# Nanobody recognition of the UPF0178 protein mlr0875

A proline sits in a loop among the helices of the UPF0178 protein mlr0875, offering a partner both a nonpolar ring and a backbone carbonyl. Here a nanobody (VHH) is varied against the surface around it. All structures and changes in binding described are computed, and none is measured.

Target: MPAPTIYVDADACPVKAEVEKVAERLGVVVTYVSNGGLRPSRDPMIRNVVVSKGADAADDWIVENAKSNDVVVTADIPLAARAVALGAHVLGPTGRPFTPETIGMAVAMRDLKQHLRETGESKGYNASFAPQDRSRFLGELDRILRRALKSATPG

Starting nanobody: QVQLVESGGGMVQPGGSLRLSCAASGFTSLNTWYSWVRRAPGKGPEWVSSINNPGGSTLYADSVKGRFTISRDNAKNTLYLQMNSLKPEDTALYYCAKISVTPRGVRTDWGQGTQVTVSS

Folding the sequences together gives this model.
Amino acid sequence: MPAPTIYVDADACPVKAEVEKVAERLGVVVTYVSNGGLRPSRDPMIRNVVVSKGADAADDWIVENAKSNDVVVTADIPLAARAVALGAHVLGPTGRPFTPETIGMAVAMRDLKQHLRETGESKGYNASFAPQDRSRFLGELDRILRRALKSATPG
Amino acid sequence: QVQLVESGGGMVQPGGSLRLSCAASGFTSLNTWYSWVRRAPGKGPEWVSSINNPGGSTLYADSVKGRFTISRDNAKNTLYLQMNSLKPEDTALYYCAKISVTPRGVRTDWGQGTQVTVSS
């Protein structure tokens, strides 16, 4: 079993620095997936993948390439659900995990809100990250990656 | 095609009990979650409870925890919600939902709902 890789849905991801800090410490490859705008890294452990600007292009790419025991960082509930179904570990940028036990609730609430909103709702306020979001994310990512590394079998 | 049919609603006094059923047809996979949601008059919808197909991590909204129990009978392909210690605020149209997740996509199928009315 190969070592886990972190896949990041990188469009508007606020925690790239935190991902890289943990990944460097634990020796884990990071793959950023975006529709562009990221500068190439000289670090061979950091990959940038550019996809088309279609609404689901990054999601589809991540699902096609991530494997069981990999880590997916995303705030997108449909991507989180698809990644949980692969057996990946899924973490939101605020440090909230998505697990087989909780993903059904997350999907039901999202779909119910969407079903009731037939007309477009103006985007209200974008929540800013609080300092505790970054600390929670760091701690949760470290915990998840250590478990994923422990599950990896040398090959 | 997936079809979901709810039953077991009705009128009950506060403190009473009801058991809702949701009979499902169609194919069921391992990555399936079932949920109960409700919609009270004049209010937005509220998630109530979920259970997954393999049997069954369960989750409950705080407002029903300790009073409601979700379960399923795999042989009958039927989802249940046992509702005890009912309160007037539990009055709502109750829907079941089947959430199917694969790497290719997420699909939610809804029932038509069954009415629960809790009043003196």

Numbering is sequential along each chain, not by an antibody scheme. In the starting design, the first lead, the binder's Trp33 meets that proline, target Pro100. CDR3 reaches target Ala81 to Leu86, while the framework covers target Met105, Met109, Leu112 and Leu116.

## 1. Positions 31, 102 and 104

The first step changes the binder's asparagine 31 to valine, threonine 102 to valine and arginine 104 to leucine. The asparagine, in CDR1, rests on target Ala85, and the two CDR3 residues graze target Arg82.

With these substitutions, predicted binding suffers. Binder Val31 still meets Ala85, but CDR3 loses its packing against target Ala81 and a backbone hydrogen bond to Arg82, suggesting a displaced loop.

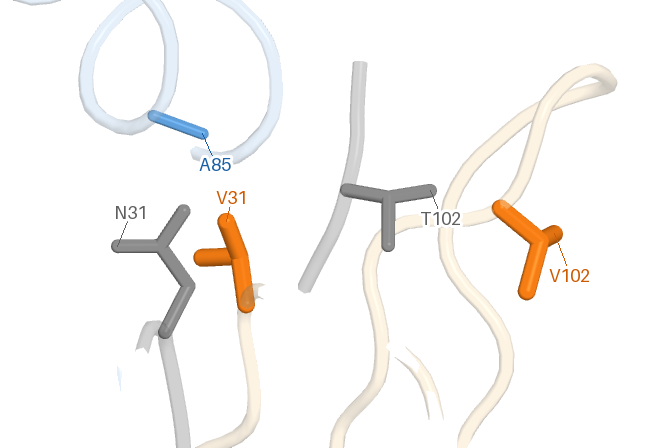
Asparagine 31 to valine and threonine 102 to valine near target Ala85, with old side chains gray, new ones orange and target residues blue. Dashes in these pictures mark polar contacts in a single prediction; the text follows the consensus of the predictions, so the two can differ.

## 2. Positions 57, 59 and 99

The binder is changed by serine 57 to glycine, leucine 59 to isoleucine and isoleucine 99 to threonine. The originals lie against target Glu101, Thr102 and Val107, respectively.

What follows is a predicted impairment. The glycine nearly loses Glu101, while the other two keep their partners. Threonine may also be too polar a neighbour for Val107.

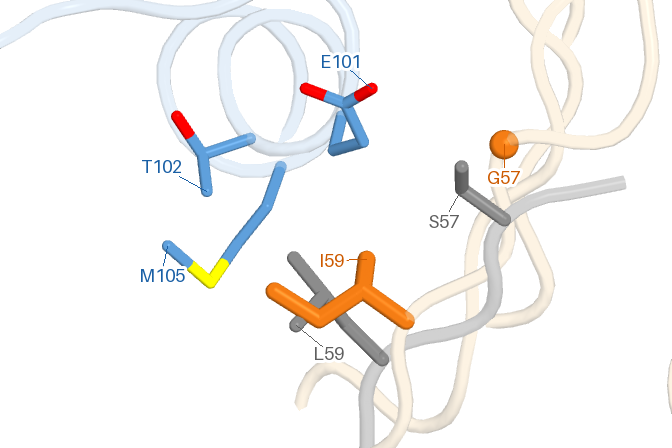
Leucine 59 to isoleucine and serine 57 to glycine, with target Glu101, Thr102 and Met105.

## 3. Positions 30, 55 and 104

This step takes leucine 30 to isoleucine, glycine 55 to serine and arginine 104 to lysine. Only the arginine reaches the target, brushing Arg82.

The modelled interaction benefits, and the variant becomes the current lead. The new side chains add no contacts. Binder Asn52 gains a hydrogen bond to the backbone of target Pro100, while binder Asn31 loosens from Ala85, so the benefit may be indirect.

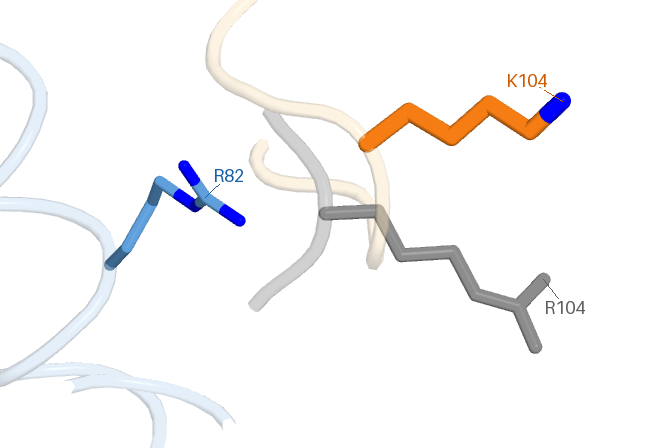
Arginine 104 to lysine beside target Arg82.

## 4. Positions 31, 52, 55 and 104

The substitutions are asparagine 31 to phenylalanine, asparagine 52 to aspartate, serine 55 to glutamate and lysine 104 to arginine. Binder Asn52 bonds to target Pro100, and the others touch lightly or not at all.

Here computed binding suffers. The phenylalanine settles against target Ala85, but the aspartate loses the hydrogen bond, and both new carboxylates lie near target Glu101. Repulsion and the missing donor are plausible causes.

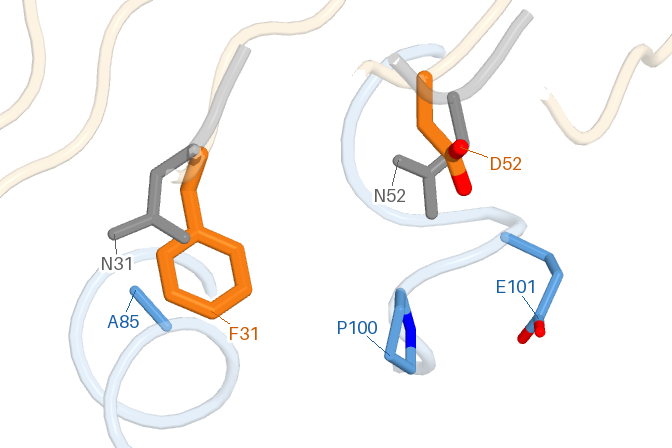
Asparagine 52 to aspartate and asparagine 31 to phenylalanine, with target Ala85, Pro100 and Glu101.

## 5. Positions 31, 33 and 59

The binder is changed by asparagine 31 to tryptophan, tryptophan 33 to isoleucine and leucine 59 to tyrosine. The old tryptophan bonds to the backbone of target Pro100 and covers Pro100, Ile103 and Gly104. The leucine meets target Thr102.

The predicted result is impairment. Binder Ile33 keeps only Gly104, and the tyrosine shifts to target Glu101. Binder Trp31 spreads over target Val84, Ala85, Pro100 and Ile103, apparently without making up for the lost ring and bond.

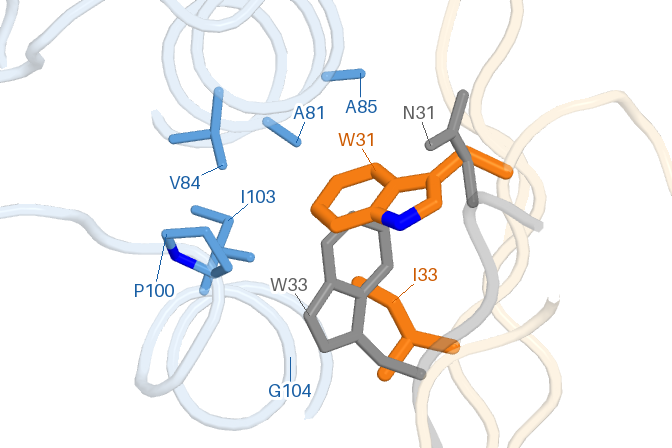
Tryptophan 33 to isoleucine and asparagine 31 to tryptophan, with target Val84, Ala85, Pro100, Ile103 and Gly104.

## 6. Positions 29, 33, 53 and 101

This step takes serine 29 to glycine, tryptophan 33 to tyrosine, asparagine 53 to leucine and valine 101 to isoleucine. The tryptophan holds target Pro100, the valine meets target Ala81 and Ala85, and the others lack steady partners.

The modelled interaction is essentially unaffected, and the current lead stays. Tyrosine preserves the backbone bond, and isoleucine trades Ala85 for target Ile103, which looks like an even exchange.

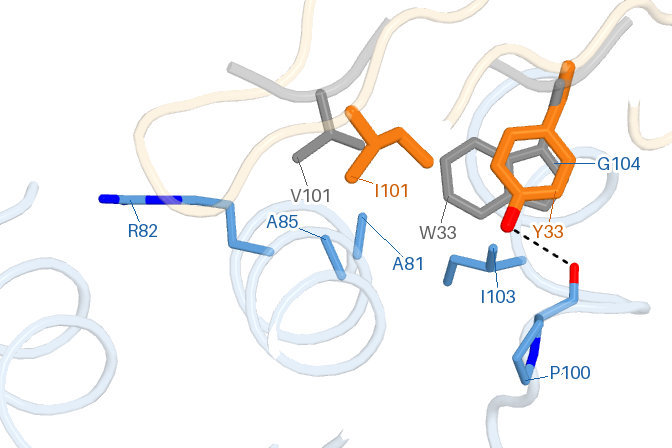
Tryptophan 33 to tyrosine and valine 101 to isoleucine, with target Ala81, Ala85, Pro100 and Ile103.

## 7. Positions 31, 33, 101 and 105

Tryptophan 33 to tyrosine and valine 101 to isoleucine return, now with asparagine 31 to leucine and glycine 105 to arginine. The asparagine only skims target Ala85, and the glycine target Arg82.

For this combination, predicted binding improves, and all four substitutions are carried forward. Binder Leu31 lies against target Val84 and Ala85, and the tyrosine both covers and bonds to Pro100. Comparison with step 6 points to the leucine's nonpolar fit, since the arginine hardly engages, but no substitution is isolated.

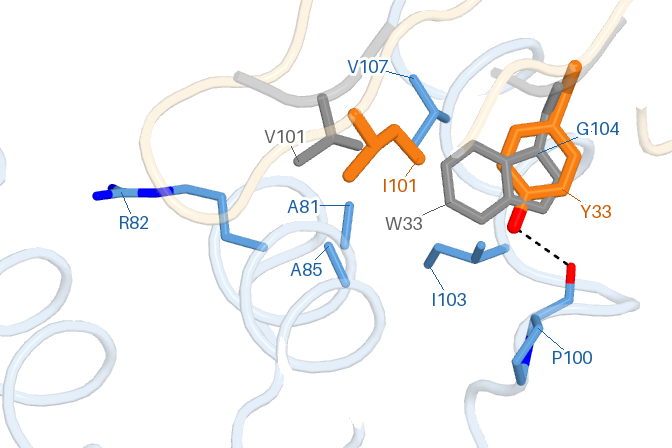
Tryptophan 33 to tyrosine and valine 101 to isoleucine, with target Ala81, Pro100, Ile103 and Gly104.

## 8. Positions 33 and 59

The binder is changed by tyrosine 33 to tryptophan and leucine 59 to aspartate. The tyrosine holds target Pro100, and the leucine brushes target Glu101 and Thr102.

Impairment follows in the prediction. Tryptophan reproduces the tyrosine's contacts, whereas aspartate makes no lasting ones. Suspicion falls on the aspartate, an acid placed near Glu101.

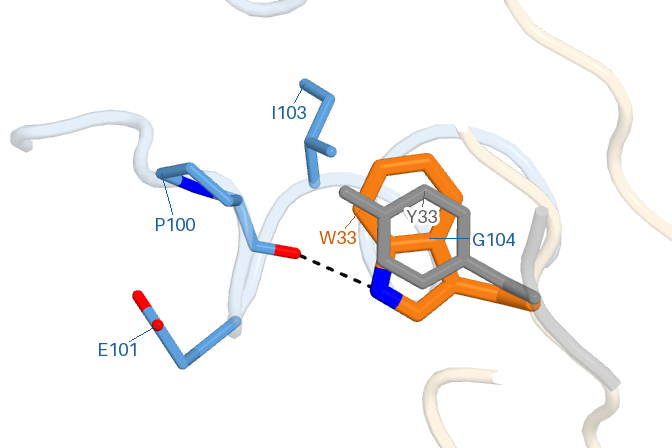
Tyrosine 33 to tryptophan, with target Pro100, Glu101, Ile103 and Gly104.

## 9. Positions 33, 59, 102 and 105

This step combines tyrosine 33 to glutamine, leucine 59 to aspartate, threonine 102 to tyrosine and arginine 105 to isoleucine. Of the old residues, only the tyrosine at target Pro100 is closely engaged.

The computed interaction suffers badly. Glutamine touches target Gly104 and bonds to the backbone of target Met105, but gives up Pro100 and Ile103. Loss of the ring probably compounds any cost of the aspartate.

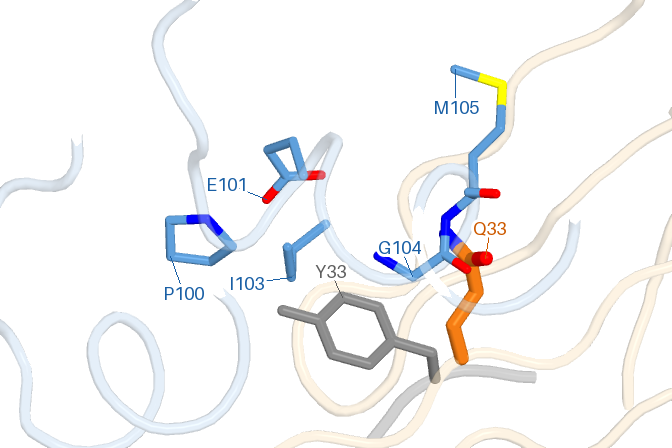
Tyrosine 33 to glutamine, with target Pro100, Ile103, Gly104 and Met105.

## 10. Positions 31, 33, 101 and 104

The substitutions are leucine 31 to glycine, tyrosine 33 to proline, isoleucine 101 to phenylalanine and lysine 104 to aspartate. The first three cover the target patch spanning Ala81, Val84 and Pro100, and the lysine grazes Arg82.

With these changes, predicted binding suffers. Glycine loses contact and proline retains only target Gly104. Phenylalanine adds target Ala85, seemingly too little to offset the uncovered surface.

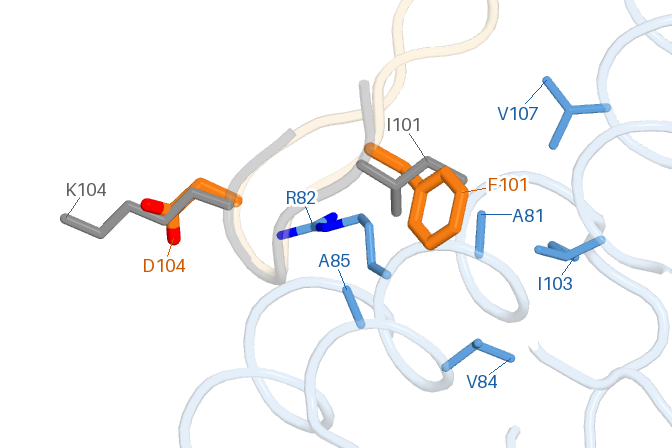
Isoleucine 101 to phenylalanine and lysine 104 to aspartate, with target Ala81, Arg82, Ala85 and Ile103.

## 11. Positions 31, 104, 105 and 106

The binder is changed by leucine 31 to phenylalanine, lysine 104 to threonine, arginine 105 to lysine and valine 106 to proline. The leucine meets target Val84 and Ala85, and the valine target Pro78, Arg82 and Val107. The basic pair skims Arg82.

A large predicted impairment follows. Phenylalanine loses Val84, and proline exchanges Val107 for target Ala81. Despite a new backbone bond from the threonine to Arg82, the lost packing and proline's rigidity may dominate.

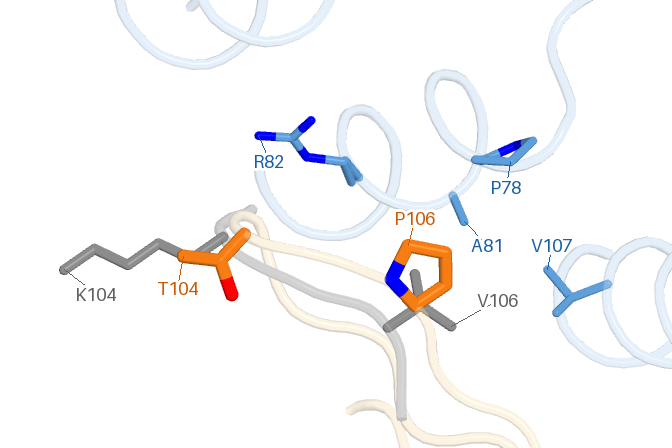
Valine 106 to proline and lysine 104 to threonine, with target Pro78, Ala81, Arg82 and Val107.

## 12. Positions 33, 52 and 103

This step takes tyrosine 33 to valine, asparagine 52 to tryptophan and proline 103 to glutamine. The first two adjoin target Pro100. The proline rests on target Ala85 and Leu86, its backbone bonded to Arg82.

The modelled interaction suffers greatly. Valine keeps only target Gly104, and glutamine loses Ala85. Tryptophan covers target Pro100 and Glu101 but does not replace the tyrosine's hydrogen bond, which may explain part of the decline.

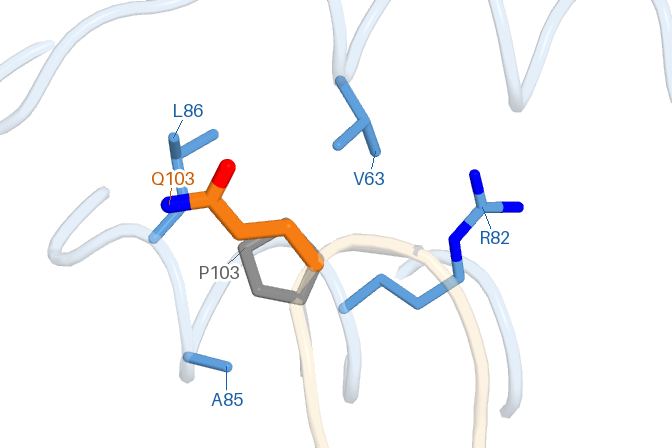
Proline 103 to glutamine, with target Val63, Arg82, Ala85 and Leu86.

## 13. Positions 53 and 103

The substitutions are asparagine 53 to leucine and proline 103 to leucine. The asparagine has no steady partner, while the proline sits on target Ala85 and Leu86.

For this pair, predicted binding improves, and the variant becomes the current lead. Binder Leu103 keeps the proline's contacts and extends to target Val63, and binder Ile30 now meets Ala85. Since binder Leu53 stays clear of the target, the longer nonpolar reach at 103 is the likelier cause.

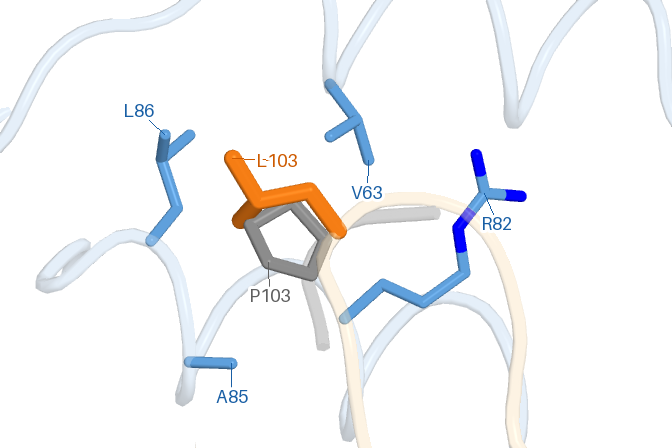
Proline 103 to leucine, with target Val63, Arg82, Ala85 and Leu86.

## 14. Positions 33, 54 and 100

The binder is changed by tyrosine 33 to histidine, proline 54 to glutamine and serine 100 to glutamate. Only the tyrosine engages the target, at Pro100, Ile103 and Gly104.

Little net effect is predicted, and the current lead stays. Histidine keeps the backbone bond and lies against target Glu101, Ile103 and Gly104. A smaller ring with a donor appears to suffice.

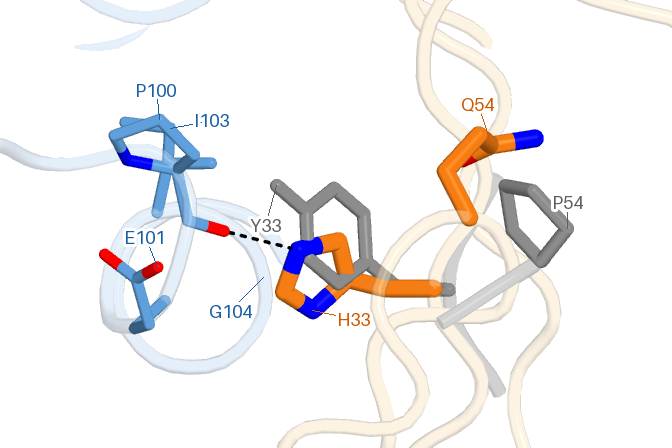
Tyrosine 33 to histidine and proline 54 to glutamine, with target Pro100, Glu101, Ile103 and Gly104.

## 15. Positions 103 and 106

This step takes leucine 103 to valine and valine 106 to aspartate. The leucine reaches target Val63, Ala85 and Leu86, and the old valine target Pro78 and Val107.

The computed interaction suffers severely. Val63 and Pro78 are released, the aspartate approaches target Asp111, and packing elsewhere against target Asp111 and Leu116 is lost. Shorter reach and charge repulsion probably act together.

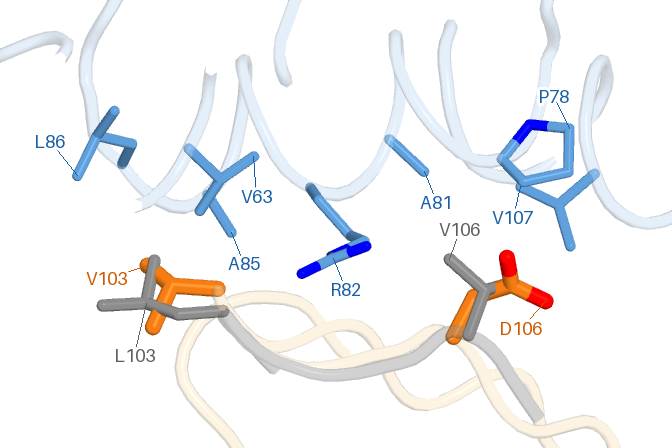
Leucine 103 to valine and valine 106 to aspartate, with target Val63, Pro78, Leu86 and Val107.

## 16. Positions 33, 99, 106 and 108

The substitutions are tyrosine 33 to glutamine, isoleucine 99 to tyrosine, valine 106 to aspartate and threonine 108 to serine. Their target partners include, in order, Pro100, Ala108, Pro78 and Asp111.

Here predicted binding suffers heavily. Glutamine bonds to the target backbone at Glu101, Gly104 and Met105, the new tyrosine packs broadly, and serine keeps the Asp111 bond. Yet aspartate scarcely touches, and binder Leu31 and Leu103 lose packing. New polar bonds seem a poor replacement for nonpolar fit.

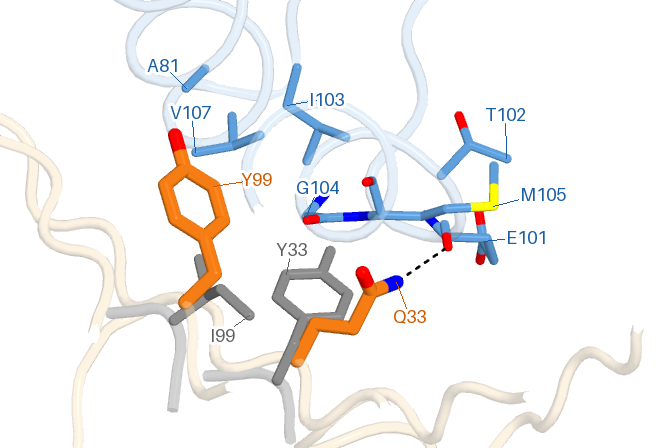
Tyrosine 33 to glutamine and isoleucine 99 to tyrosine, with target Ala81, Glu101, Gly104, Met105 and Val107.

## The resulting design

The best design is that of step 13, which also carries the substitutions of steps 3 and 7. It is predicted to bind far better than the start, with a confidently modelled interface.

Final nanobody: QVQLVESGGGMVQPGGSLRLSCAASGFTSILTYYSWVRRAPGKGPEWVSSINLPSGSTLYADSVKGRFTISRDNAKNTLYLQMNSLKPEDTALYYCAKISITLKRVRTDWGQGTQVTVSS

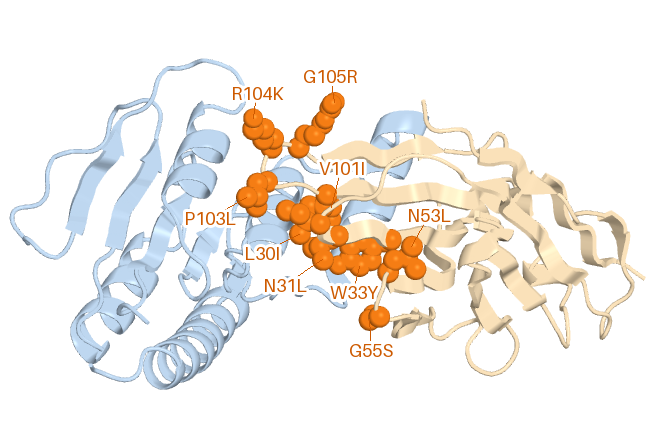
The final complex, with the target pale blue, the binder pale orange and side chains that differ from the start as orange spheres.

## What this target wants

The predictions favor an aromatic hydrogen-bond donor at binder position 33, facing target Pro100. Tyrosine, tryptophan and histidine all serve. Around it they favor aliphatic side chains: leucine at 31 for target Val84 and Ala85, leucine at 103 for target Val63 and Leu86, valine at 106 for target Pro78 and Val107, and isoleucines at 99 and 101. Binder Thr108 bonds to target Asp111, and the framework's Val37, Arg39, Pro45, Trp47 and Trp110, never varied, complete the interface.

The predictions disfavor nonaromatic residues at 33, proline at 106, and acids near target Glu101 (binder 52, 55 and 59) or Asp111 (binder 106). Because every step changes several residues, these preferences are inferences from recurring patterns.